The target is a DUF4178 domain-containing protein from Flavobacteriales.

Target sequence: MKIKDKVYCKDIGIYSGQLTKRKNYIVEEKNAENIRIWNDEGKLRWYSDFYFSLNNEPEITSIHIDDEIENIESDAIEVSIEFSDKTKYGMTFTTPQYLDKILDKESYFSSKHFMIIKYLTEESIKSTVLKLDEQNELIENCKKYE

Starting antibody Fv, numbered sequentially along its heavy (H:) and light (L:) chains: VH: DVQLQESGPSLVKPSQTLSLTCSVTGDSEDADQWSWIRKFPGNRLEYMGYVSRLISLLYNPSLKSRISITRDTSKNQYYLDLNSVTTEDTATYYCANRRIYYWGQGTLVTVSA VL: DIVLTQSPATLSVTPGNSVSLSCRASQSASGLLHWYQQKSHESPRLLIKANSTLMSGIPSRFSGSGSGTDFTLSINSVETEDFGMYFCQQRYPSLLTFGGGTKLEIK

Modelled complex:
């Protein structure tokens, strides 16, 4: 990254309200590991360059709940996520109650691409997907589809 | 609307593998999550299991050692294999979506020597 | 494991009369009960989902009620097209199980 480069936030870290995922910022000053930018509050501040990239990431264009939620407290629901570059990903949302019922019959539960939330509502699922995306954690918790 | 159509042999010999295909046509808002159900003589229904993109295997425990459900998304088809059949596997076999809200027409499979 | 017991096994009714079909679960579950109709030579059709939600295209003479362990499908003023098998179904946690069915037949 060079002074006056346009950079994009890839991960907001702890800086909710200061940085926005996929928003561009201009590098005003830099050192080996940090850049100084005008943040979302209009303040000139230093941030680790870890939170930024020279290339912007594709946006989420669809969050699809792949089956009807029969019980918001106890279910396992597959969710499909599409990005603006047409890549597709999937993950399963479940609840502590559902897993407790599985563990009544099995000595363990182990699975990839699971997200545990308290209640399975359309709002809670979609907000969690968006929050994982802001934290640059979404794709690593998903299976990429062909 | 989505349509489901089962196909495969109507007669299978004991100890062989029963293999059925479900073909999916039409538009659907549902994901690729497809189930197999069977109806025995005497009107008893049994859920066999389902397949999806993420979790390819949820099987009825009574069938776990003998059943495989797979899919080919390029053909919009999914498959049931049931190994080591006996005459007690004689039933009408249906494919359906995961929640079994809508079903195919069913295909009768007789297991007989 | 949840066992669903349907009663009666056979119910004979004159068209125009009302009937109630019973489904009892062996234990209370947080799951929801569904009702299916299967006519001769047809596939099962979902009538009622989640205890009481009438599916689109199903006549309003059908209704579902109950919670916990005791569930009822009611048909107000039975019509000749209603004769056939009726099944209840529940999922717990992921395994779907069916009741043994009630045959509704003409008296």
């Amino acid at each position: 990254m060079k002074i006056k480069d346009k950079v994009y936030c890839k991960d907001i870290g702890i800086y909710s309200g200061q940085l926005t995922k996929r928003k561009n910022y201009i590098v005003e000053e830099k050192n080996a590991e940090n850049i100084r930018i005008w943040n979302d509050e209009g303040k000139l501040r230093w941030y680790s360059d870890f939170y930024f990239s020279l290339n912007n990431e594709p946006e989420i264009t669809s969050i699809h709940i792949d089956d009807e939620i029969e019980n918001i407290e106890s279910d396992a629901i597959e969710v499909s996520i599409e990005f603006s570059d047409k890549t597709k990903y999937g993950m399963t949302f479940t609840t502590p109650q559902y897993l407790d019922k599985i563990l009544d019959k099995e000595s363990y539960f182990s699975s990839k691409h699971f997200m545990i939330i308290k209640y399975l509502t359309e709002e809670s699922i979609k907000s969690t997907v968006l929050k994982l995306d802001e934290q640059n954690e979404l794709i690593e918790n998903c299976k990429k589809y062909e | 609307d989505v349509q489901l159509q089962e196909s495969g042999p109507s007669l299978v010999k004991p100890s062989q593998t029963l293999s059925l295909t479900c073909s999916v046509t039409g538009d659907s808002e549902d994901a690729d999550q497809w189930s197999w159900i069977r109806k025995f003589p005497g009107n008893r229904l049994e859920y066999m299991g389902y397949v999806s993109r993420l979790i390819s295997l949820l099987y009825n425990p009574s069938l776990k050692s003998r059943i495989s459900i797979t899919r080919d998304t390029s053909k919009n088809q999914y498959y049931l294999d049931l190994n080591s059949v006996t005459t007690e596997d004689t039933a009408t076999y249906y494919c359906a979506n995961r929640r079994i809200y809508y079903w195919g027409q069913g295909t009768l499979v007789t297991v007989s020597a | 494991d949840i066992v669903l017991t349907q009663s009666p096994a056979t119910l004979s009714v004159t068209p125009g009369n009302s009937v109630s079909l019973s489904c009892r679960a062996s234990q209370s579950a947080s799951g929801l009960l569904h009702w299916y109709q299967q006519k001769s030579h047809e596939s099962p059709r979902l009538l009622i989902k989640a205890n009481s939600t009438l599916m689109s295209g199903i006549p309003s003479r059908f209704s579902g009620s109950g919670s916990g362990t005791d569930f009822t499908l009611s048909i107000n003023s039975v019509e000749t097209e209603d004769f056939g098998m009726y099944f209840c179904q529940q999922r717990y946690p992921s395994l779907l199980t069916f009741g043994g069915g009630t045959k509704l037949e003409i008296k």

All structures and binding outcomes here are computed, and none has been tested experimentally.

The first design combines H:Glu29→Ile, H:Ile55→Met and L:Pro93→Leu. The heavy-chain residues only graze the target (whose residues carry no prefix), at His64 and at Glu78 and Thr92 respectively, while L:Pro93 rests against Tyr98, Lys101 and Ile102. Bearing these substitutions, the binder is predicted to bind far less strongly. No reliable pose emerges, so contacts cannot explain the drop. The starting design remains the running best.

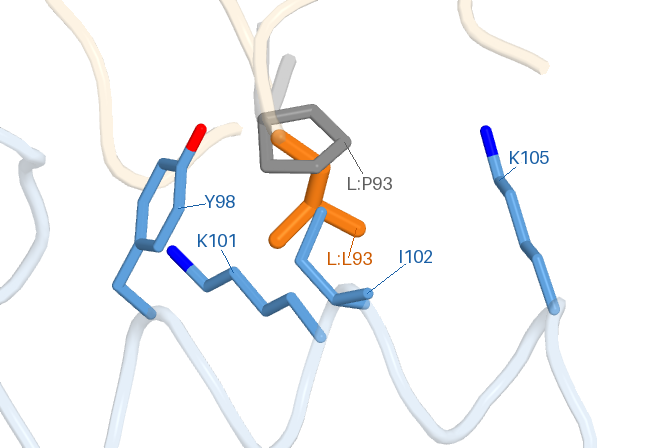
L:Pro93→Leu, overlaid on the starting pose near Tyr98, Lys101, Ile102 and Lys105, with the old side chain gray, the new one orange and target residues blue. These views use one predicted model apiece and draw its polar contacts as dashes; the text counts only contacts that most of the models share.

The next design pairs L:Pro93→Leu with H:Gln33→Tyr, replacing a glutamine that brushes Asp66, Asp67 and Glu78. For this variant, we'd expect binding to be much weaker than the running best's. The placement is again uncertain, and although both designs share the leucine, neither tests it alone.

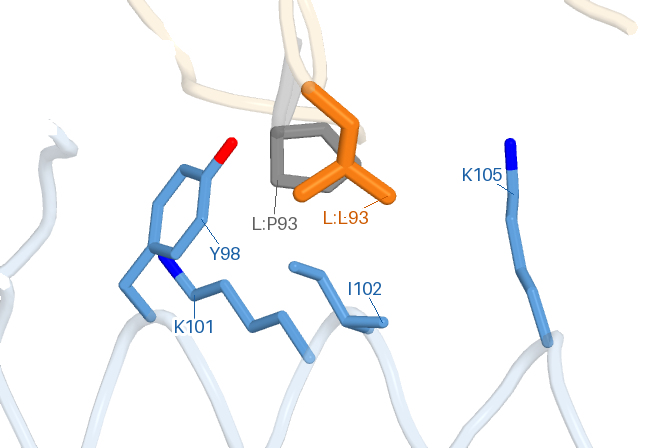
L:Pro93→Leu beside Tyr98, Lys101, Ile102 and Lys105.

H:Ser52→Lys, H:Tyr101→Phe and L:Leu32→Tyr come together. H:Ser52 hydrogen-bonds to Glu78, H:Tyr101 does so to Glu68 and Glu70, and L:Leu32 leans on Glu70. With these changes, predicted affinity falls sharply. There is no dependable pose to inspect, though disturbing several partners of the target's glutamates at once may be too much.

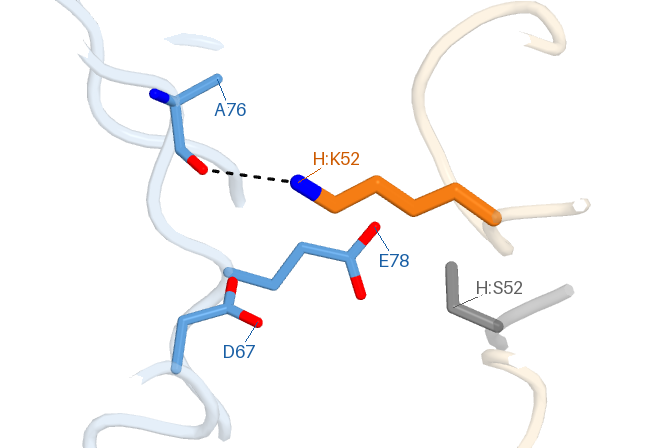
H:Ser52→Lys near Asp67, Ala76 and Glu78.

Another design joins L:Pro93→Leu to H:Asp30→Arg and L:Ser94→Glu. The aspartate lies lightly against Asp66, and the serine against Tyr98. Per the model, the combination probably boosts affinity, and it becomes the running best. L:Leu93 keeps the proline's partners, L:Glu94 hydrogen-bonds to Tyr98, and H:Arg30 settles against His64. In CDR-H3, H:Arg98 gains a salt bridge to Glu78 while H:Arg99 loses its bridge to Asp67. Removing a negative charge beside Asp66 may help, and the leucine is evidently acceptable in this company.

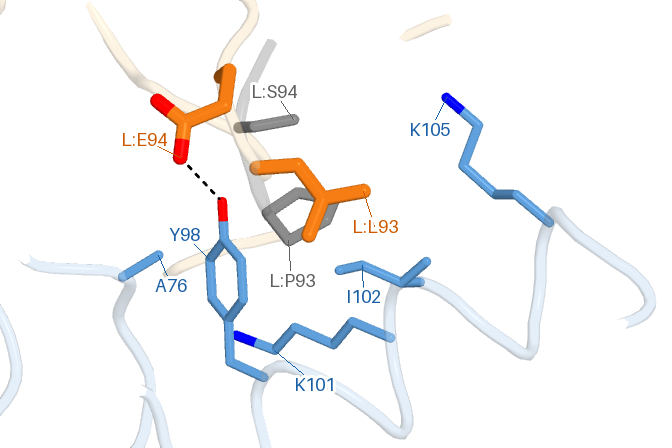
L:Pro93→Leu and L:Ser94→Glu with Ala76, Tyr98, Lys101, Ile102 and Lys105.

Next come H:Asp32→Gly, H:Gln33→Tyr and L:Ser30→Asp. In the running best, the aspartate and serine have no lasting target contact, while H:Gln33 hydrogen-bonds to Asp67 and touches Glu78. Bearing these substitutions, the binder is predicted to bind more strongly, and all three are carried forward. H:Gly32 forms a backbone-to-backbone hydrogen bond with Asp66. H:Tyr33 spreads across Asp66, Asp67 and Glu78 and bonds to the Glu78 backbone, and H:Glu29 gains a backbone hydrogen bond to His64. Small, uncharged glycine plausibly lets CDR-H1 approach this acidic stretch, outweighing any repulsion between L:Asp30 and nearby Glu70.

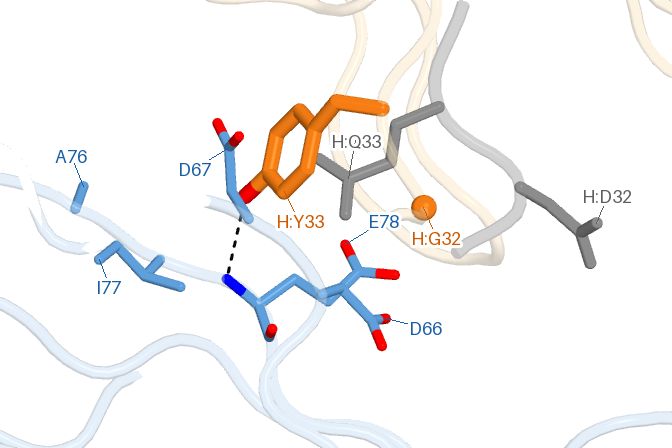
H:Gln33→Tyr and H:Asp32→Gly along Asp66, Asp67, Ala76, Ile77 and Glu78.

The following design carries H:Ala31→His, H:Ser52→Tyr and L:Asp30→Ile. The alanine skims His64, Ile65 and Asp66, the serine bonds to Glu78, and the aspartate sits near Glu70. For this variant, we'd expect binding to be far weaker than the running best's. The pose shifts, H:Tyr52 hardly reaches Glu78, and neither H:His31 nor L:Ile30 holds a contact. H:Glu29 also lets go of His64. Bulkier heavy-chain residues may spoil a close fit.

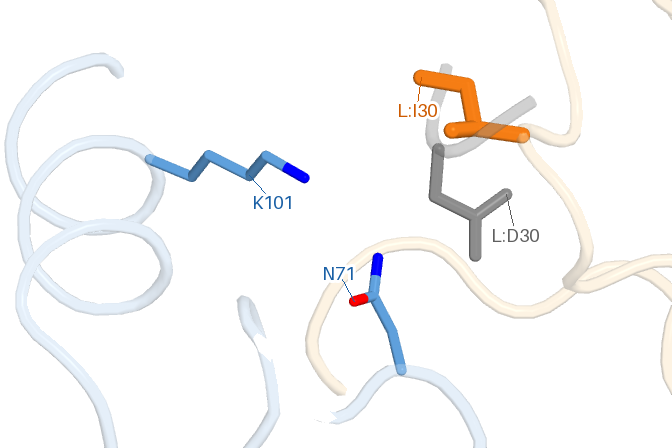
L:Asp30→Ile near Asn71 and Lys101.

H:Arg30→Asp, H:Ala31→Ser and H:Tyr33→Arg all alter CDR-H1. Here H:Arg30 lies along Ile65, Asp67 and Glu68 and pairs with Glu122, H:Ala31 is peripheral, and H:Tyr33 covers Asp66, Asp67 and Glu78. With these changes, modelled affinity falls steeply. H:Arg33 forms salt bridges to Asp67 and Glu78, but H:Asp30 and H:Ser31 make only glancing contact, and CDR-H2 loses backbone hydrogen bonds to Glu78. The new salt bridges apparently cannot offset the lost fit and an aspartate facing acidic residues.

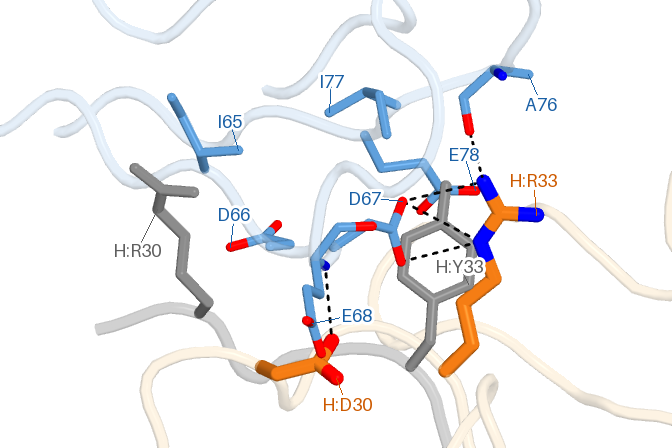
H:Tyr33→Arg and H:Arg30→Asp beside Ile65, Asp66, Asp67, Glu68 and Glu78.

The next changes are H:Glu29→Leu and H:Arg99→Gly. The glutamate has the backbone hydrogen bond to His64, and the arginine lies against Glu70 and forms salt bridges with Asp67 and Asp75. Per the model, the pair probably lowers affinity greatly. H:Leu29 makes no steady contact, H:Gly99 only brushes Asp67, and H:Arg30 loses its packing. Taking a positive charge out of the acidic cluster is a likely cause, though it is not isolated.

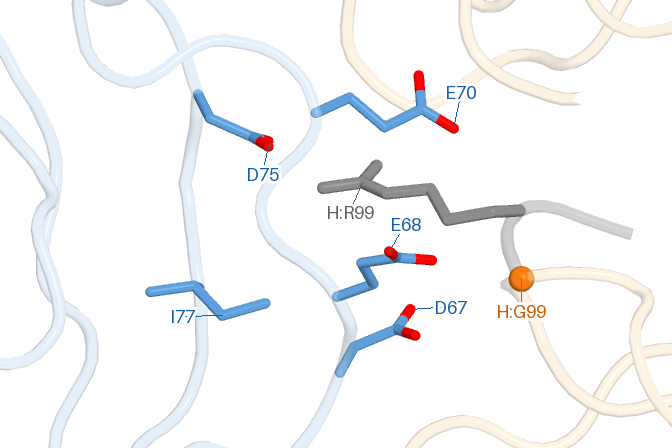
H:Arg99→Gly among Asp67, Glu68, Glu70, Asp75 and Ile77.

H:Ile55→Glu is tried with L:Asn51→His. The isoleucine touches Glu78, Met91 and Lys143 and has a backbone hydrogen bond to Glu78, while the asparagine has no stable contact. Bearing these substitutions, the binder is predicted to bind more strongly, making this the running best. The new side chains do little to explain it: H:Glu55 just grazes Lys143, and L:His51 stays clear of the target. The benefit may be indirect, since H:Leu54 regains its packing against Glu78 and Met91 and H:Arg53 bonds to Ser80, even as H:Arg30 loses its hold on Ile65, Asp67 and Glu68.

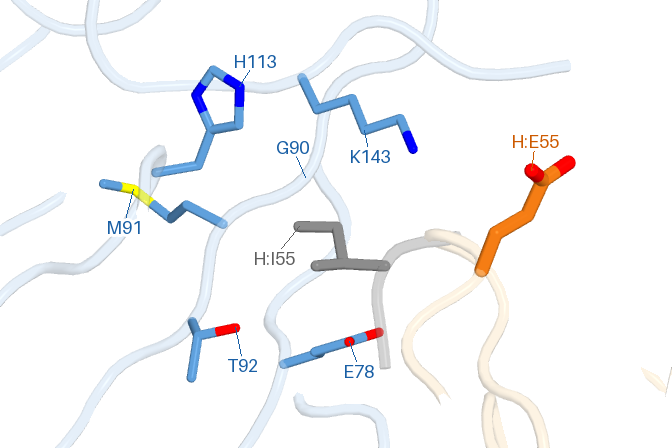
H:Ile55→Glu with Glu78, Gly90, Met91, Thr92, His113 and Lys143.

H:Ser56→Asn and L:Gly31→Asn replace a serine that hydrogen-bonds to Glu78 and a glycine with no lasting contact. For this variant, we'd expect binding to be much weaker than the running best's. H:Asn56 keeps the bond and L:Asn31 touches nothing steadily, so direct contacts give no explanation. However, L:Asp30 loses the salt bridge it now makes with Lys101, and L:Tyr92 leaves Lys105. CDR-L1 may depend on the glycine's flexibility.

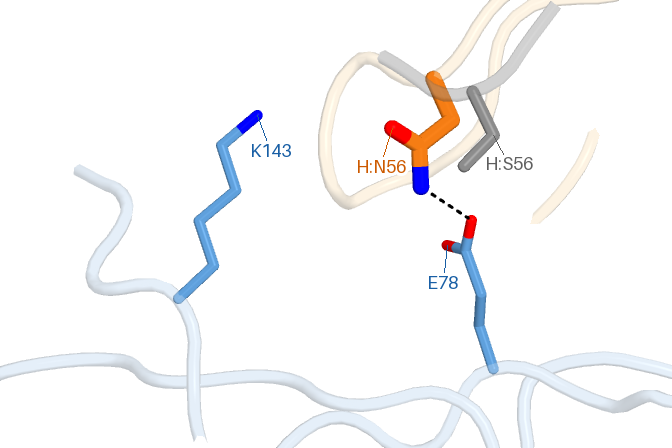
H:Ser56→Asn near Glu78 and Lys143.

Next are H:Arg30→Gln and H:Arg99→Tyr. H:Arg30 now only skims His64, whereas H:Arg99 pairs with Asp67, Glu70 and Asp75 and bonds to the Glu68 backbone. With these changes, predicted affinity falls a long way. H:Gln30 stays peripheral, and H:Tyr99 manages only a hydrogen bond to Asp75. As with glycine, a neutral residue here seems a poor match for the clustered carboxylates.

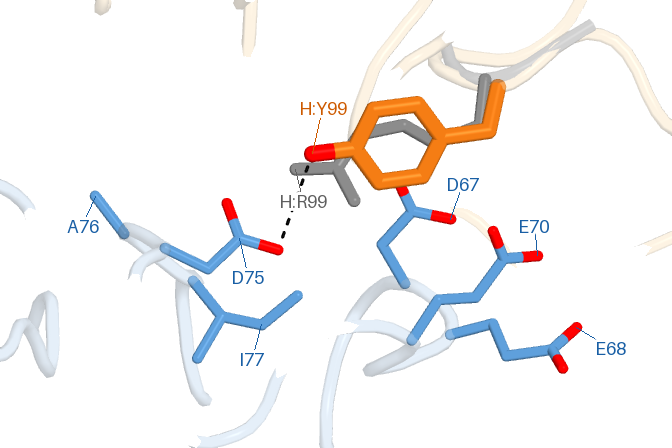
H:Arg99→Tyr among Asp67, Glu68, Glu70, Asp75, Ala76 and Ile77.

Another design combines H:Arg30→Lys, H:Gly32→Phe and H:Ser52→Gln. The arginine brushes His64, the glycine bonds to the Asp66 backbone, and the serine bonds to Glu78. Per the model, the set probably lowers affinity substantially. H:Lys30 behaves like the arginine, and H:Gln52 still bonds to Glu78. H:Phe32 presses against His64, Asp66 and Ser80 without the backbone bond, and H:Leu54 leaves Met91. Added packing seems a poor trade for close backbone pairing.

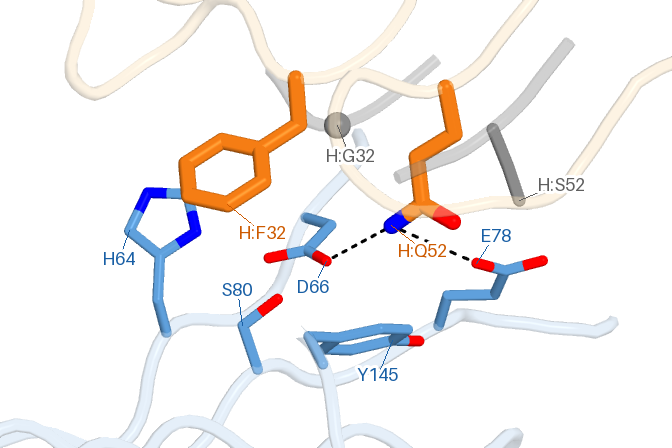
H:Gly32→Phe and H:Ser52→Gln with His64, Asp66, Glu78, Ser80 and Tyr145.

H:Tyr101→Arg and L:Leu32→Pro change two residues that rest on Glu70, with the tyrosine also bonding to it and touching Glu68. Bearing these substitutions, the binder is predicted to bind with about the same strength, so the running best stands. H:Arg101 and L:Lys49 form salt bridges to Glu68, and L:Pro32 still meets Glu70. Charge pairing plausibly compensates for the tyrosine's lost contacts.

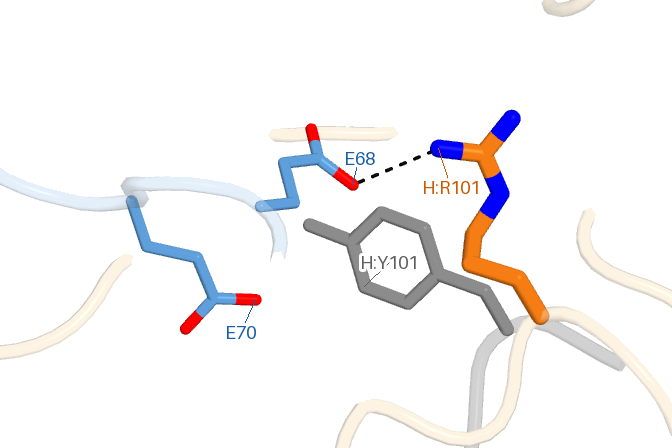
H:Tyr101→Arg beside Glu68 and Glu70.

The following design has H:Tyr33→Leu, L:Leu32→Val and L:Leu93→Tyr. H:Tyr33 covers Asp66, Asp67 and Glu78, L:Leu32 meets Glu70, and L:Leu93 nestles against Tyr98, Lys101 and Ile102. For this variant, we'd expect binding to be far weaker than the running best's. H:Leu33 keeps the packing but cannot supply the tyrosine's hydrogen bond to Glu78. L:Val32 loses Glu70, and L:Tyr93, perhaps too large for its site, touches Lys105 instead. Any of these losses could contribute.

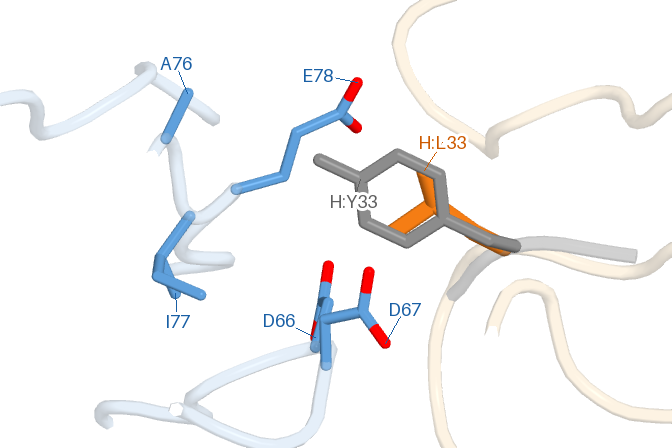
H:Tyr33→Leu against Asp66, Asp67, Ala76, Ile77 and Glu78.

H:Ala31→Ser and L:Ala29→Asn alter an alanine that grazes His64 and Asp66 and another with no steady contact. With these changes, predicted affinity stays about where it was, and neither is kept. H:Ser31 brushes Asp66 and L:Asn29 brushes Lys101, while H:Arg99 loses its bond to the Glu68 backbone. Both positions seem peripheral enough to accept modest polar side chains.

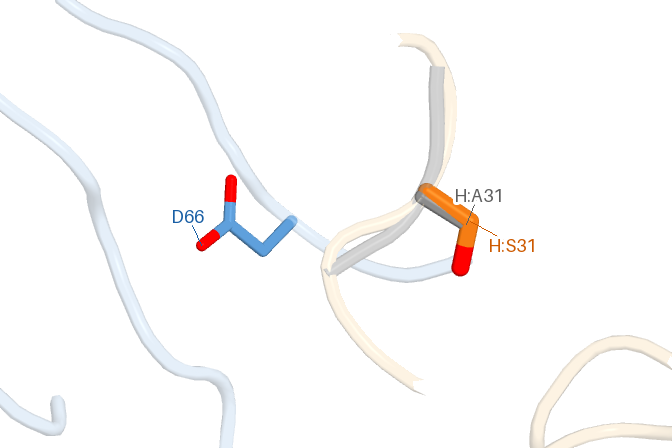
H:Ala31→Ser beside Asp66.

H:Ser52→Asn, H:Ser56→His and L:Leu32→Ser replace both serines that bond to Glu78 and the leucine on Glu70. Per the model, the combination probably lowers affinity greatly. H:Asn52 retains its bond, but H:His56 lies against Phe114 instead and L:Ser32 loses contact. CDR-H1 also gives up hydrogen bonds to His64, Asp66 and Glu78, suggesting that larger residues around Glu78 unsettle the neighbouring loop.

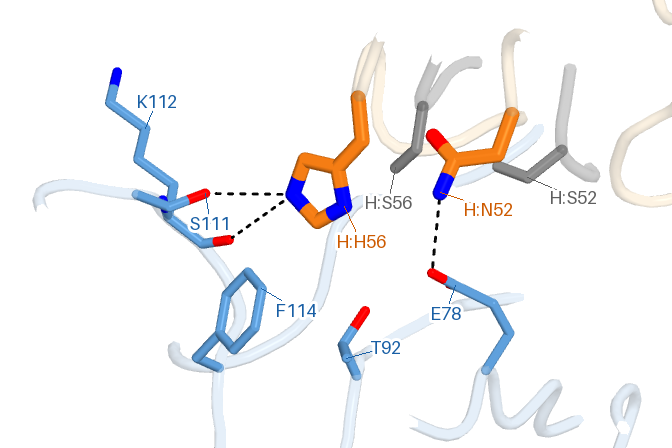
H:Ser56→His and H:Ser52→Asn with Glu78, Thr92, Ser111, Lys112 and Phe114.

The best design overall is the one that introduces H:Ile55→Glu and L:Asn51→His, on top of H:Asp30→Arg, H:Asp32→Gly, H:Gln33→Tyr, L:Ser30→Asp, L:Pro93→Leu and L:Ser94→Glu. Its interface is confidently modelled, and its predicted binding is far stronger than the starting design's.

Its sequence: VH: DVQLQESGPSLVKPSQTLSLTCSVTGDSERAGYWSWIRKFPGNRLEYMGYVSRLESLLYNPSLKSRISITRDTSKNQYYLDLNSVTTEDTATYYCANRRIYYWGQGTLVTVSA VL: DIVLTQSPATLSVTPGNSVSLSCRASQSADGLLHWYQQKSHESPRLLIKAHSTLMSGIPSRFSGSGSGTDFTLSINSVETEDFGMYFCQQRYLELLTFGGGTKLEIK

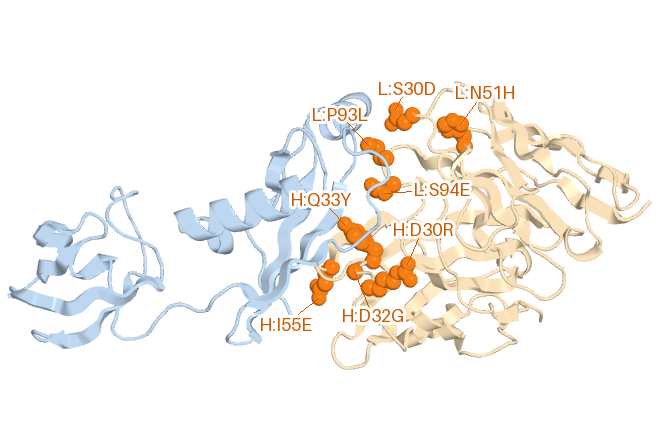
The final complex, with the target pale blue, the binder pale orange and side chains that differ from the start as orange spheres.

Against this target, the predictions favor positive charge facing the acidic cluster of Asp67, Glu70 and Asp75, supplied by H:Arg98, H:Arg99 and L:Arg91. Tyrosine or arginine at H:101 serves Glu68, and leucine or proline at L:32 maintains packing on Glu70. Around Asp66 and Glu78, they favor a close fit: glycine at H:32 for backbone pairing, tyrosine at H:33 for packing and hydrogen bonding, and small serine donors at H:52 and H:56. Beside these, H:Arg53 pairs with Asp66, and H:Leu54 provides a hydrophobic contact with Gly90, Met91 and Tyr145. On the target's helix, the preferred arrangement has L:Leu93 against Tyr98, Lys101 and Ile102, with L:Asp30 pairing with Lys101 and L:Glu94 bonding to Tyr98.

The predictions argue against a neutral residue at H:99, bulk at H:32, H:52 or H:56, and acidic residues at H:30 or H:32, even when other new contacts appear. Because every design changes several residues at once, these preferences remain inferences from combinations.